The target is the Peptidase propeptide and YPEB domain protein from Pseudomonadota.

Target sequence: MQKYFGIGLTCGLLVASVSAQAFTGQQFTKDAKVGIAEARSIALKAHPGKIVDEELEKEAGGSGLRYSFDIRTEHATQEVGVDAQDGTVLENKVEGPNPD

Starting minibinder sequence: MSAFTRAALDFLEKYEDEIMDREFSADFYVWLIKNAKSEEDEALGVAIYSIYMDGYFEVEEEFKDEDPEDEEVKRRKRARLLALLRERLRRLQ

In silico complex, binder last:
Amino acid sequence: MQKYFGIGLTCGLLVASVSAQAFTGQQFTKDAKVGIAEARSIALKAHPGKIVDEELEKEAGGSGLRYSFDIRTEHATQEVGVDAQDGTVLENKVEGPNPD
Amino acid sequence: MSAFTRAALDFLEKYEDEIMDREFSADFYVWLIKNAKSEEDEALGVAIYSIYMDGYFEVEEEFKDEDPEDEEVKRRKRARLLALLRERLRRLQ
């Protein structure tokens, strides 16, 4: 396996494999009531564009567990946070000058 | 082309008048999720969405120097995106 397909541009499979989507924080999936596919749709409804990064993370605010999406648009990257327990949009802002 | 990919292209063709509205991209993603019947369809859906958004931004760049409020420019952008999608989705799987 010379390449891996994954979120965050990790080394992937030689073929463009689109099996299970890899994302940072997958170990927290069992603690989430909202799955990644639903979370993506919530984020895209809040800010339409191309998701270029995604993470499931424990972070203060809301329930304490959230998905964080970076969504590219024509002129900026938007950061959208979605509560992993109830789907509340916790954050929706232009990424600052010190993005991750 | 898989049946799922064919159905996704049919959906994009049905809503051609909306495919260059960025808000439509969320509706399309929701459609992909709702219509996936297997893990293979789910993986295809991710790829299809990526191809759609790549095409969207390529068309925006291609037409950046034209008047975005001109109705003929809007029509040409939608037609151009659909042409790209037909070509690229045909190659998927």

All structures and binding outcomes here are computed predictions, not laboratory measurements.

## Round 1: R22D and Y29F

Both mutations lie in binder helix 2. R22 packs against target P48, T73 and E74, hydrogen-bonds to the P48 backbone and forms a salt bridge with E74. Binder Y29 rests on target R40, S41 and L44. If both are replaced, binding is predicted to be far poorer, and the starting design remains the running best. No reliable complex emerges. A short, acidic side chain near target E74 is a plausible cause, but the two effects are not separated.

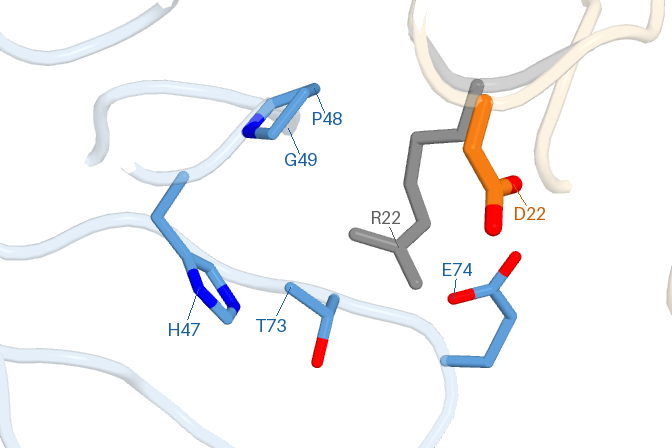
R22D overlaid on the earlier pose near target P48, T73 and E74, with the old side chain gray, the new one orange and target residues blue. Dashes in these pictures mark polar contacts in a single prediction; only those that persist from model to model count as bonds in the text.

## Round 2: A43M and Y49R

In binder helix 3, A43 has no consistent target contact, while Y49 lies against target L44 and hydrogen-bonds to the G49 backbone. The variant is expected to bind much more weakly than the running best. Its placement is uncertain. Arginine may be a poor partner for the leucine, though A43M could also contribute.

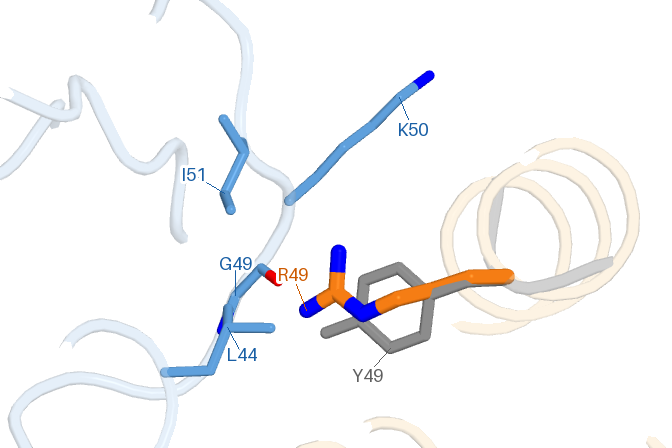
Y49R overlaid on the earlier pose near target L44 and G49.

## Round 3: E60N

Binder E60, in helix 3, sits close to the like-charged target E74. Our model suggests that E60N enhances recognition of the target, and this variant becomes the running best. The asparagine only grazes E74, so the gain probably comes from relieving repulsion.

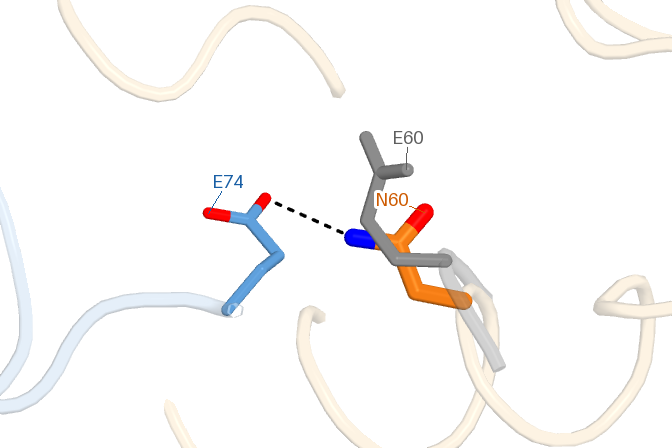
E60N beside target E74.

## Round 4: E23Q and A26T

In binder helix 2, E23 brushes target P48, and A26 packs against target L44 and K45. According to the prediction, the variant binds far worse than the running best. No dependable pose is found. Branched threonine may crowd a site suited to alanine, but neither mutation is tested alone.

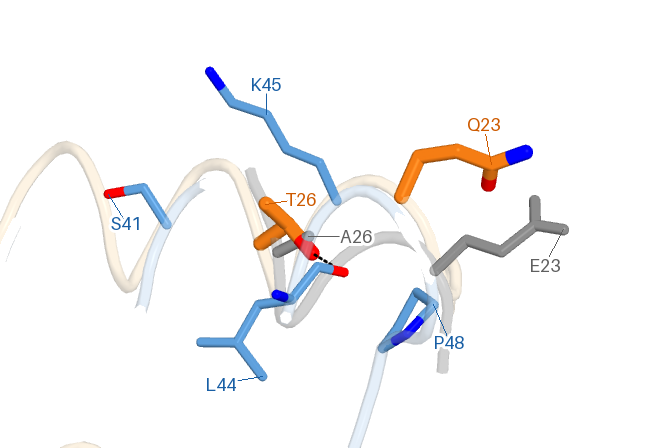
A26T and E23Q near target L44, K45 and P48.

## Round 5: R22E

In the running best, binder R22 contacts target P48 and T73 and pairs with E74. If it becomes glutamate, binding is predicted to be poorer. The new residue keeps only the packing on P48. Binder Y56 also loses its hydrogen bond and packing with target E74, although binder N60 now packs there. A negative charge seems ill suited to the neighborhood of this acidic residue.

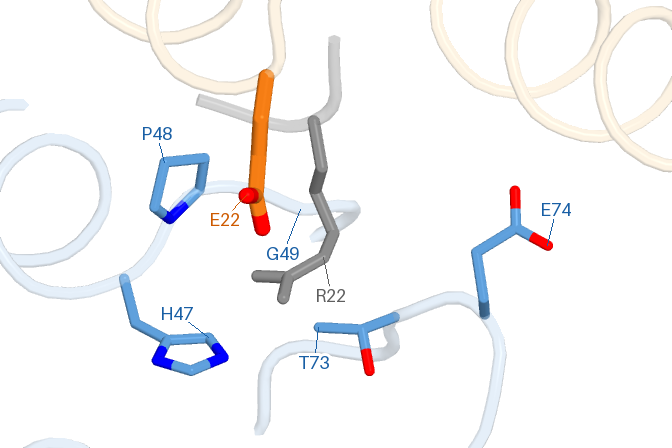
R22E near target P48, T73 and E74.

## Round 6: Y56W

Binder Y56, in helix 3, both packs against and hydrogen-bonds to target E74. The Y56W variant is expected to bind on par with the running best, and it is not carried forward. Tryptophan retains the packing without the hydrogen bond, while binder F57 loses contact with E74. A different aromatic ring therefore appears sufficient here.

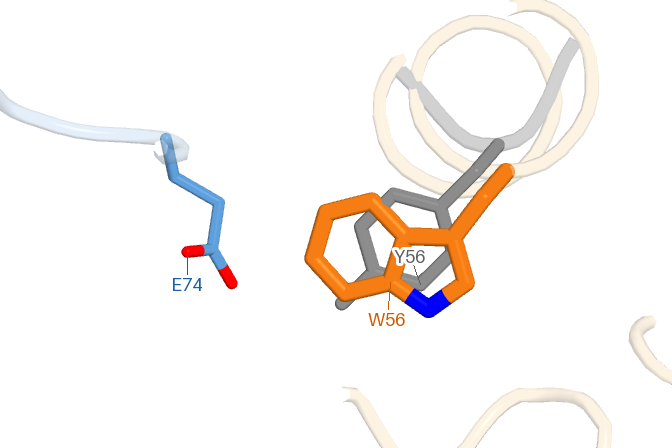
Y56W beside target E74.

## Round 7: V30T and M53Q

Binder V30, in helix 2, lightly touches target S41 and K45, and binder M53, in helix 3, covers target G49 and K50. Our model suggests that the pair severely hinders recognition. The complex cannot be placed with confidence. Both mutations make nonpolar side chains polar, which may weaken packing at either site.

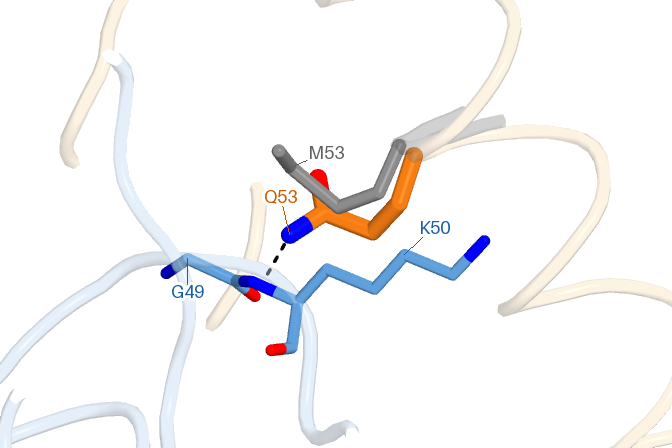
M53Q near target G49 and K50.

## Round 8: R22D

Aspartate now replaces binder R22, the partner of target P48, T73 and E74, with no accompanying mutation. According to the prediction, the variant binds far worse than the running best. It has no reliable pose, so R22D could alone account for round 1. Aspartate fares worse than glutamate, perhaps because it carries the same charge with less reach toward P48.

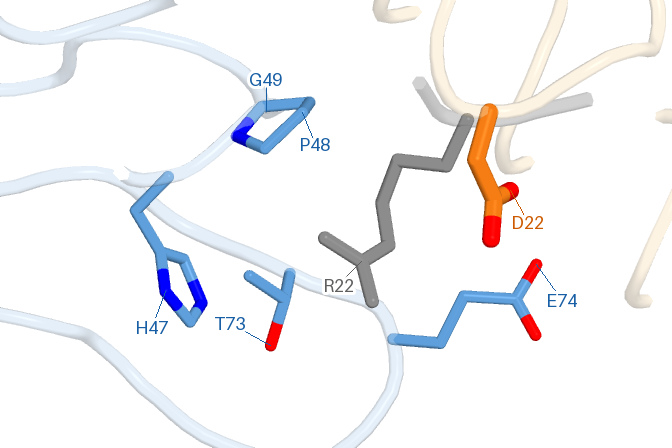
R22D near target P48, T73 and E74.

## Round 9: N60E and K77R

Binder N60 grazes target E74, while K77, in binder helix 4, makes no lasting target contact. If both mutations are made, binding is predicted to be poorer. R77 stays out of the interface, E60 again puts a negative charge beside E74, and binder Y56 stops packing on that residue. Together with round 3, this points to renewed repulsion.

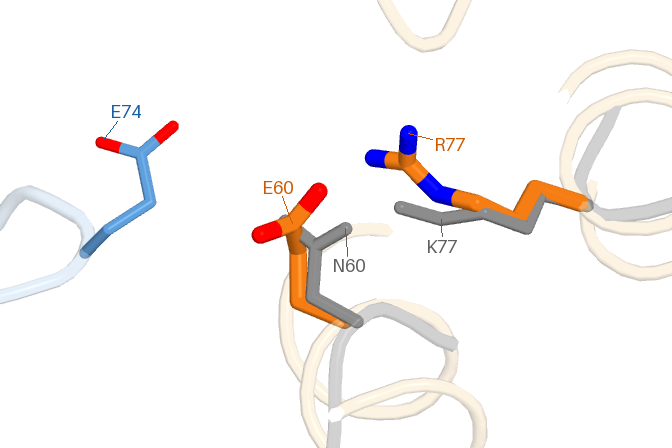
N60E and K77R, with target E74 drawn.

## Round 10: Y49F

Binder Y49 packs on target L44 and hydrogen-bonds to the backbone of target G49. The Y49F variant is expected to bind much more weakly than the running best. No credible pose remains. Phenylalanine keeps the ring and lacks only the hydroxyl, suggesting that the backbone hydrogen bond is an important anchor. Its loss may also have mattered in round 2.

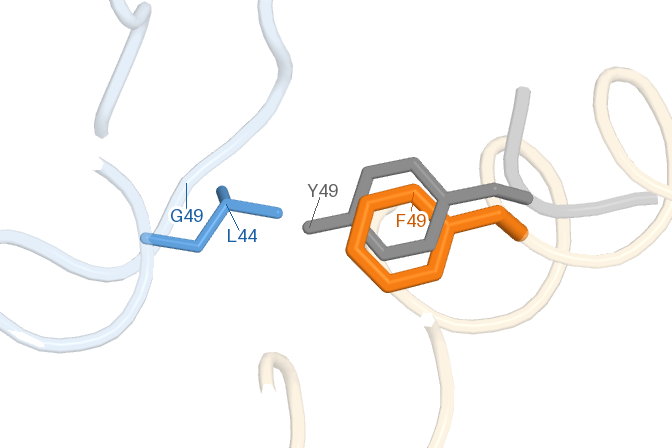
Y49F near target L44 and G49.

## Round 11: Y56W and F57Y

Binder Y56 contacts target E74, and its neighbor F57 lies across target R72, T73 and E74. Our model suggests that the two mutations strongly hinder recognition. The binding pose becomes uncertain. Since Y56W alone is tolerated, the likely cause is F57Y or the combination, possibly because the added hydroxyl has no room.

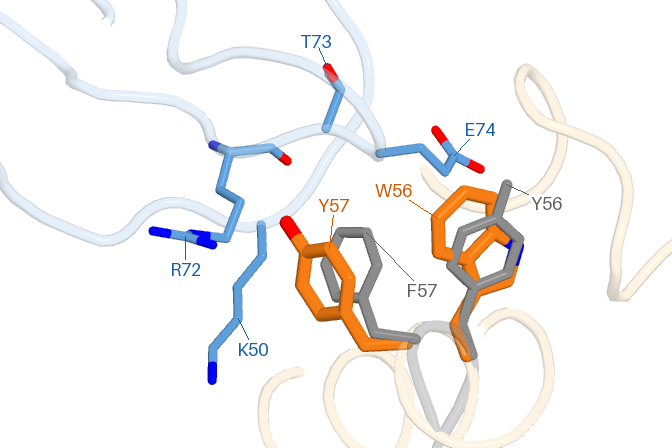
F57Y and Y56W overlaid on the earlier pose near target R72, T73 and E74.

## Round 12: R22A and Y29M

Binder R22 spans target P48, T73 and E74. Binder Y29 packs along target R40, S41 and L44 and, in the running best, hydrogen-bonds to R40. According to the prediction, the variant binds far worse. No trustworthy complex forms in the model. Losing either the long side chain or the aromatic ring could be responsible.

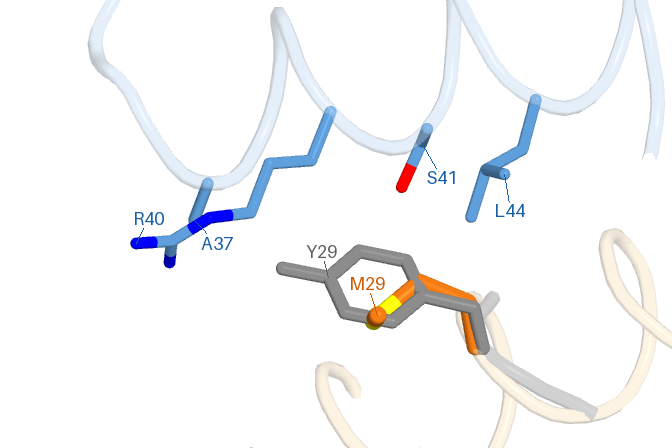
Y29M near target R40, S41 and L44.

## Round 13: Y29G and Y56H

These mutations replace the binder tyrosines that hydrogen-bond to and pack against target R40 and E74, respectively. If both are made, binding is predicted to be far poorer. The variant cannot be positioned reliably. Glycine removes all side-chain packing at position 29 and may destabilize helix 2, although a cost from the smaller histidine cannot be excluded.

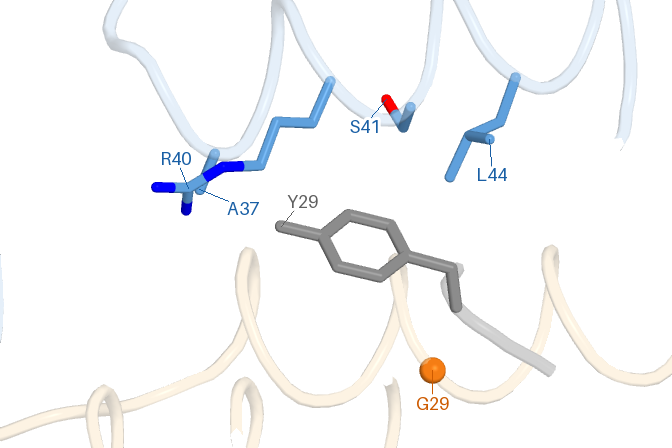
Y29G overlaid on the earlier pose near target R40, S41 and L44.

## Round 14: R22M and E39N

Binder R22 supplies a salt bridge to target E74 and a hydrogen bond to the target P48 backbone. Binder E39, in helix 3, just reaches target Q21. The variant is predicted to bind more strongly, and it becomes the running best.

M22 gives up both polar interactions and packs on target P48 and G49, while N39 has no steady contact. Binder V30 gains packing on target K45, and binder Y29 loses its hydrogen bond to target R40. A long nonpolar side chain seems to suit the proline-glycine loop, though the contribution of E39N is unresolved.

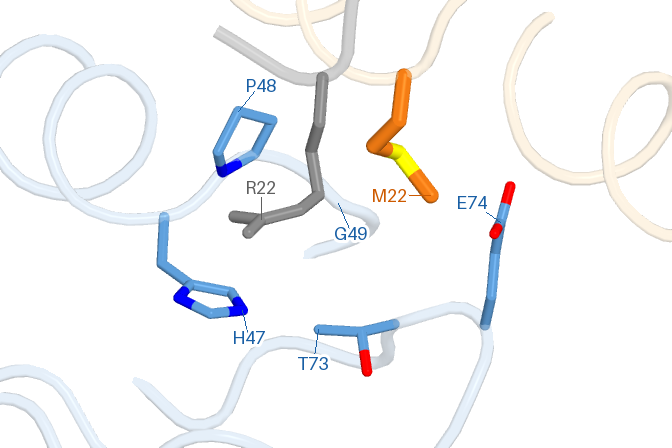
R22M near target P48, G49, T73 and E74.

## Round 15: V46T and S50D

In binder helix 3, V46 makes marginal contact with target R40, as S50 does with target K50. Our model suggests that the pair enhances recognition, and both mutations join the running best. T46 hydrogen-bonds to R40, using a hydroxyl on a side chain of about valine's size. D50 has no persistent contact, although its charge could complement the nearby lysine. Either mutation may contribute.

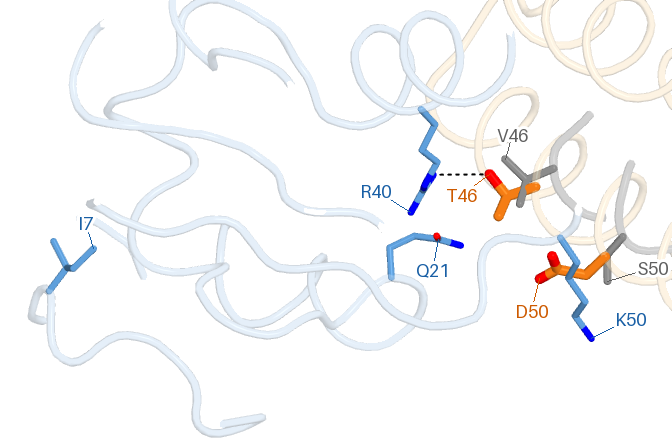
V46T and S50D near target R40 and K50.

## Round 16: M22S

Binder M22 packs on target P48 and G49. According to the prediction, the M22S variant binds far worse than the running best. Serine retains only the P48 contact. Binder A26, V30 and F57 also lose their packing on target P48, K45 and R72, respectively. A long side chain here apparently helps seat both binding helices.

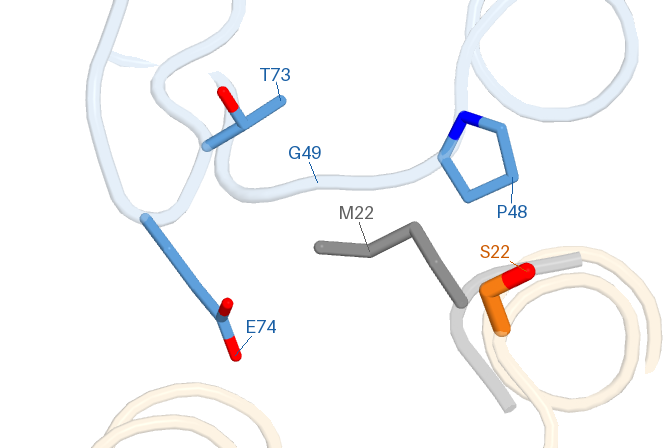
M22S near target P48 and G49.

## Final design and target preferences

The best design comes from round 15 and carries R22M, E39N, V46T, S50D and E60N. It is predicted to bind far better than the starting design, with a confidently modelled interface.

Final sequence: MSAFTRAALDFLEKYEDEIMDMEFSADFYVWLIKNAKSNEDEALGTAIYDIYMDGYFEVNEEFKDEDPEDEEVKRRKRARLLALLRERLRRLQ

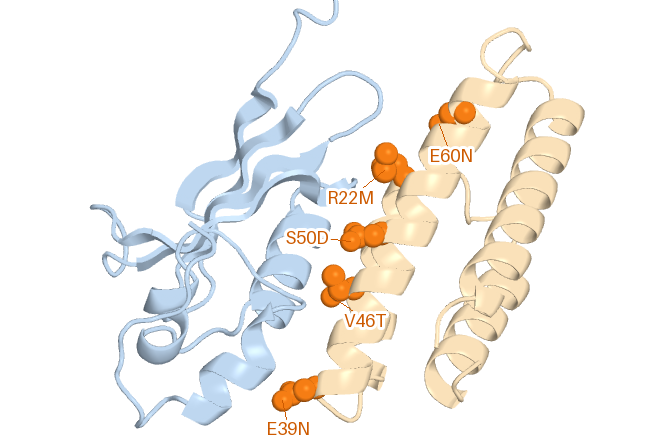
The final complex, with the target pale blue, the binder pale orange and side chains that differ from the start as orange spheres.

Along the target helix from A37 to K45, the predictions favor close packing by binder A26, Y29, V30 and I33, with T46 hydrogen-bonding to target R40. Support for keeping alanine at 26, tyrosine at 29 and valine at 30 comes only from paired mutations, and I33 is never varied.

At the target P48–G49 loop, they favor a long side chain at binder position 22, preferably methionine, and tyrosine at 49 to bond with the backbone. Binder M53 packs on target G49 and K50, while binder D54, also never varied, forms a salt bridge with that lysine.

Around target R72–E74, they favor phenylalanine at binder position 57, tyrosine or tryptophan at 56, and neutral asparagine at 60, which hydrogen-bonds to E74 in the final model. The clearest things to avoid are acidic residues at binder positions 22 and 60, a short side chain at 22, and loss of the binder Y49 hydroxyl.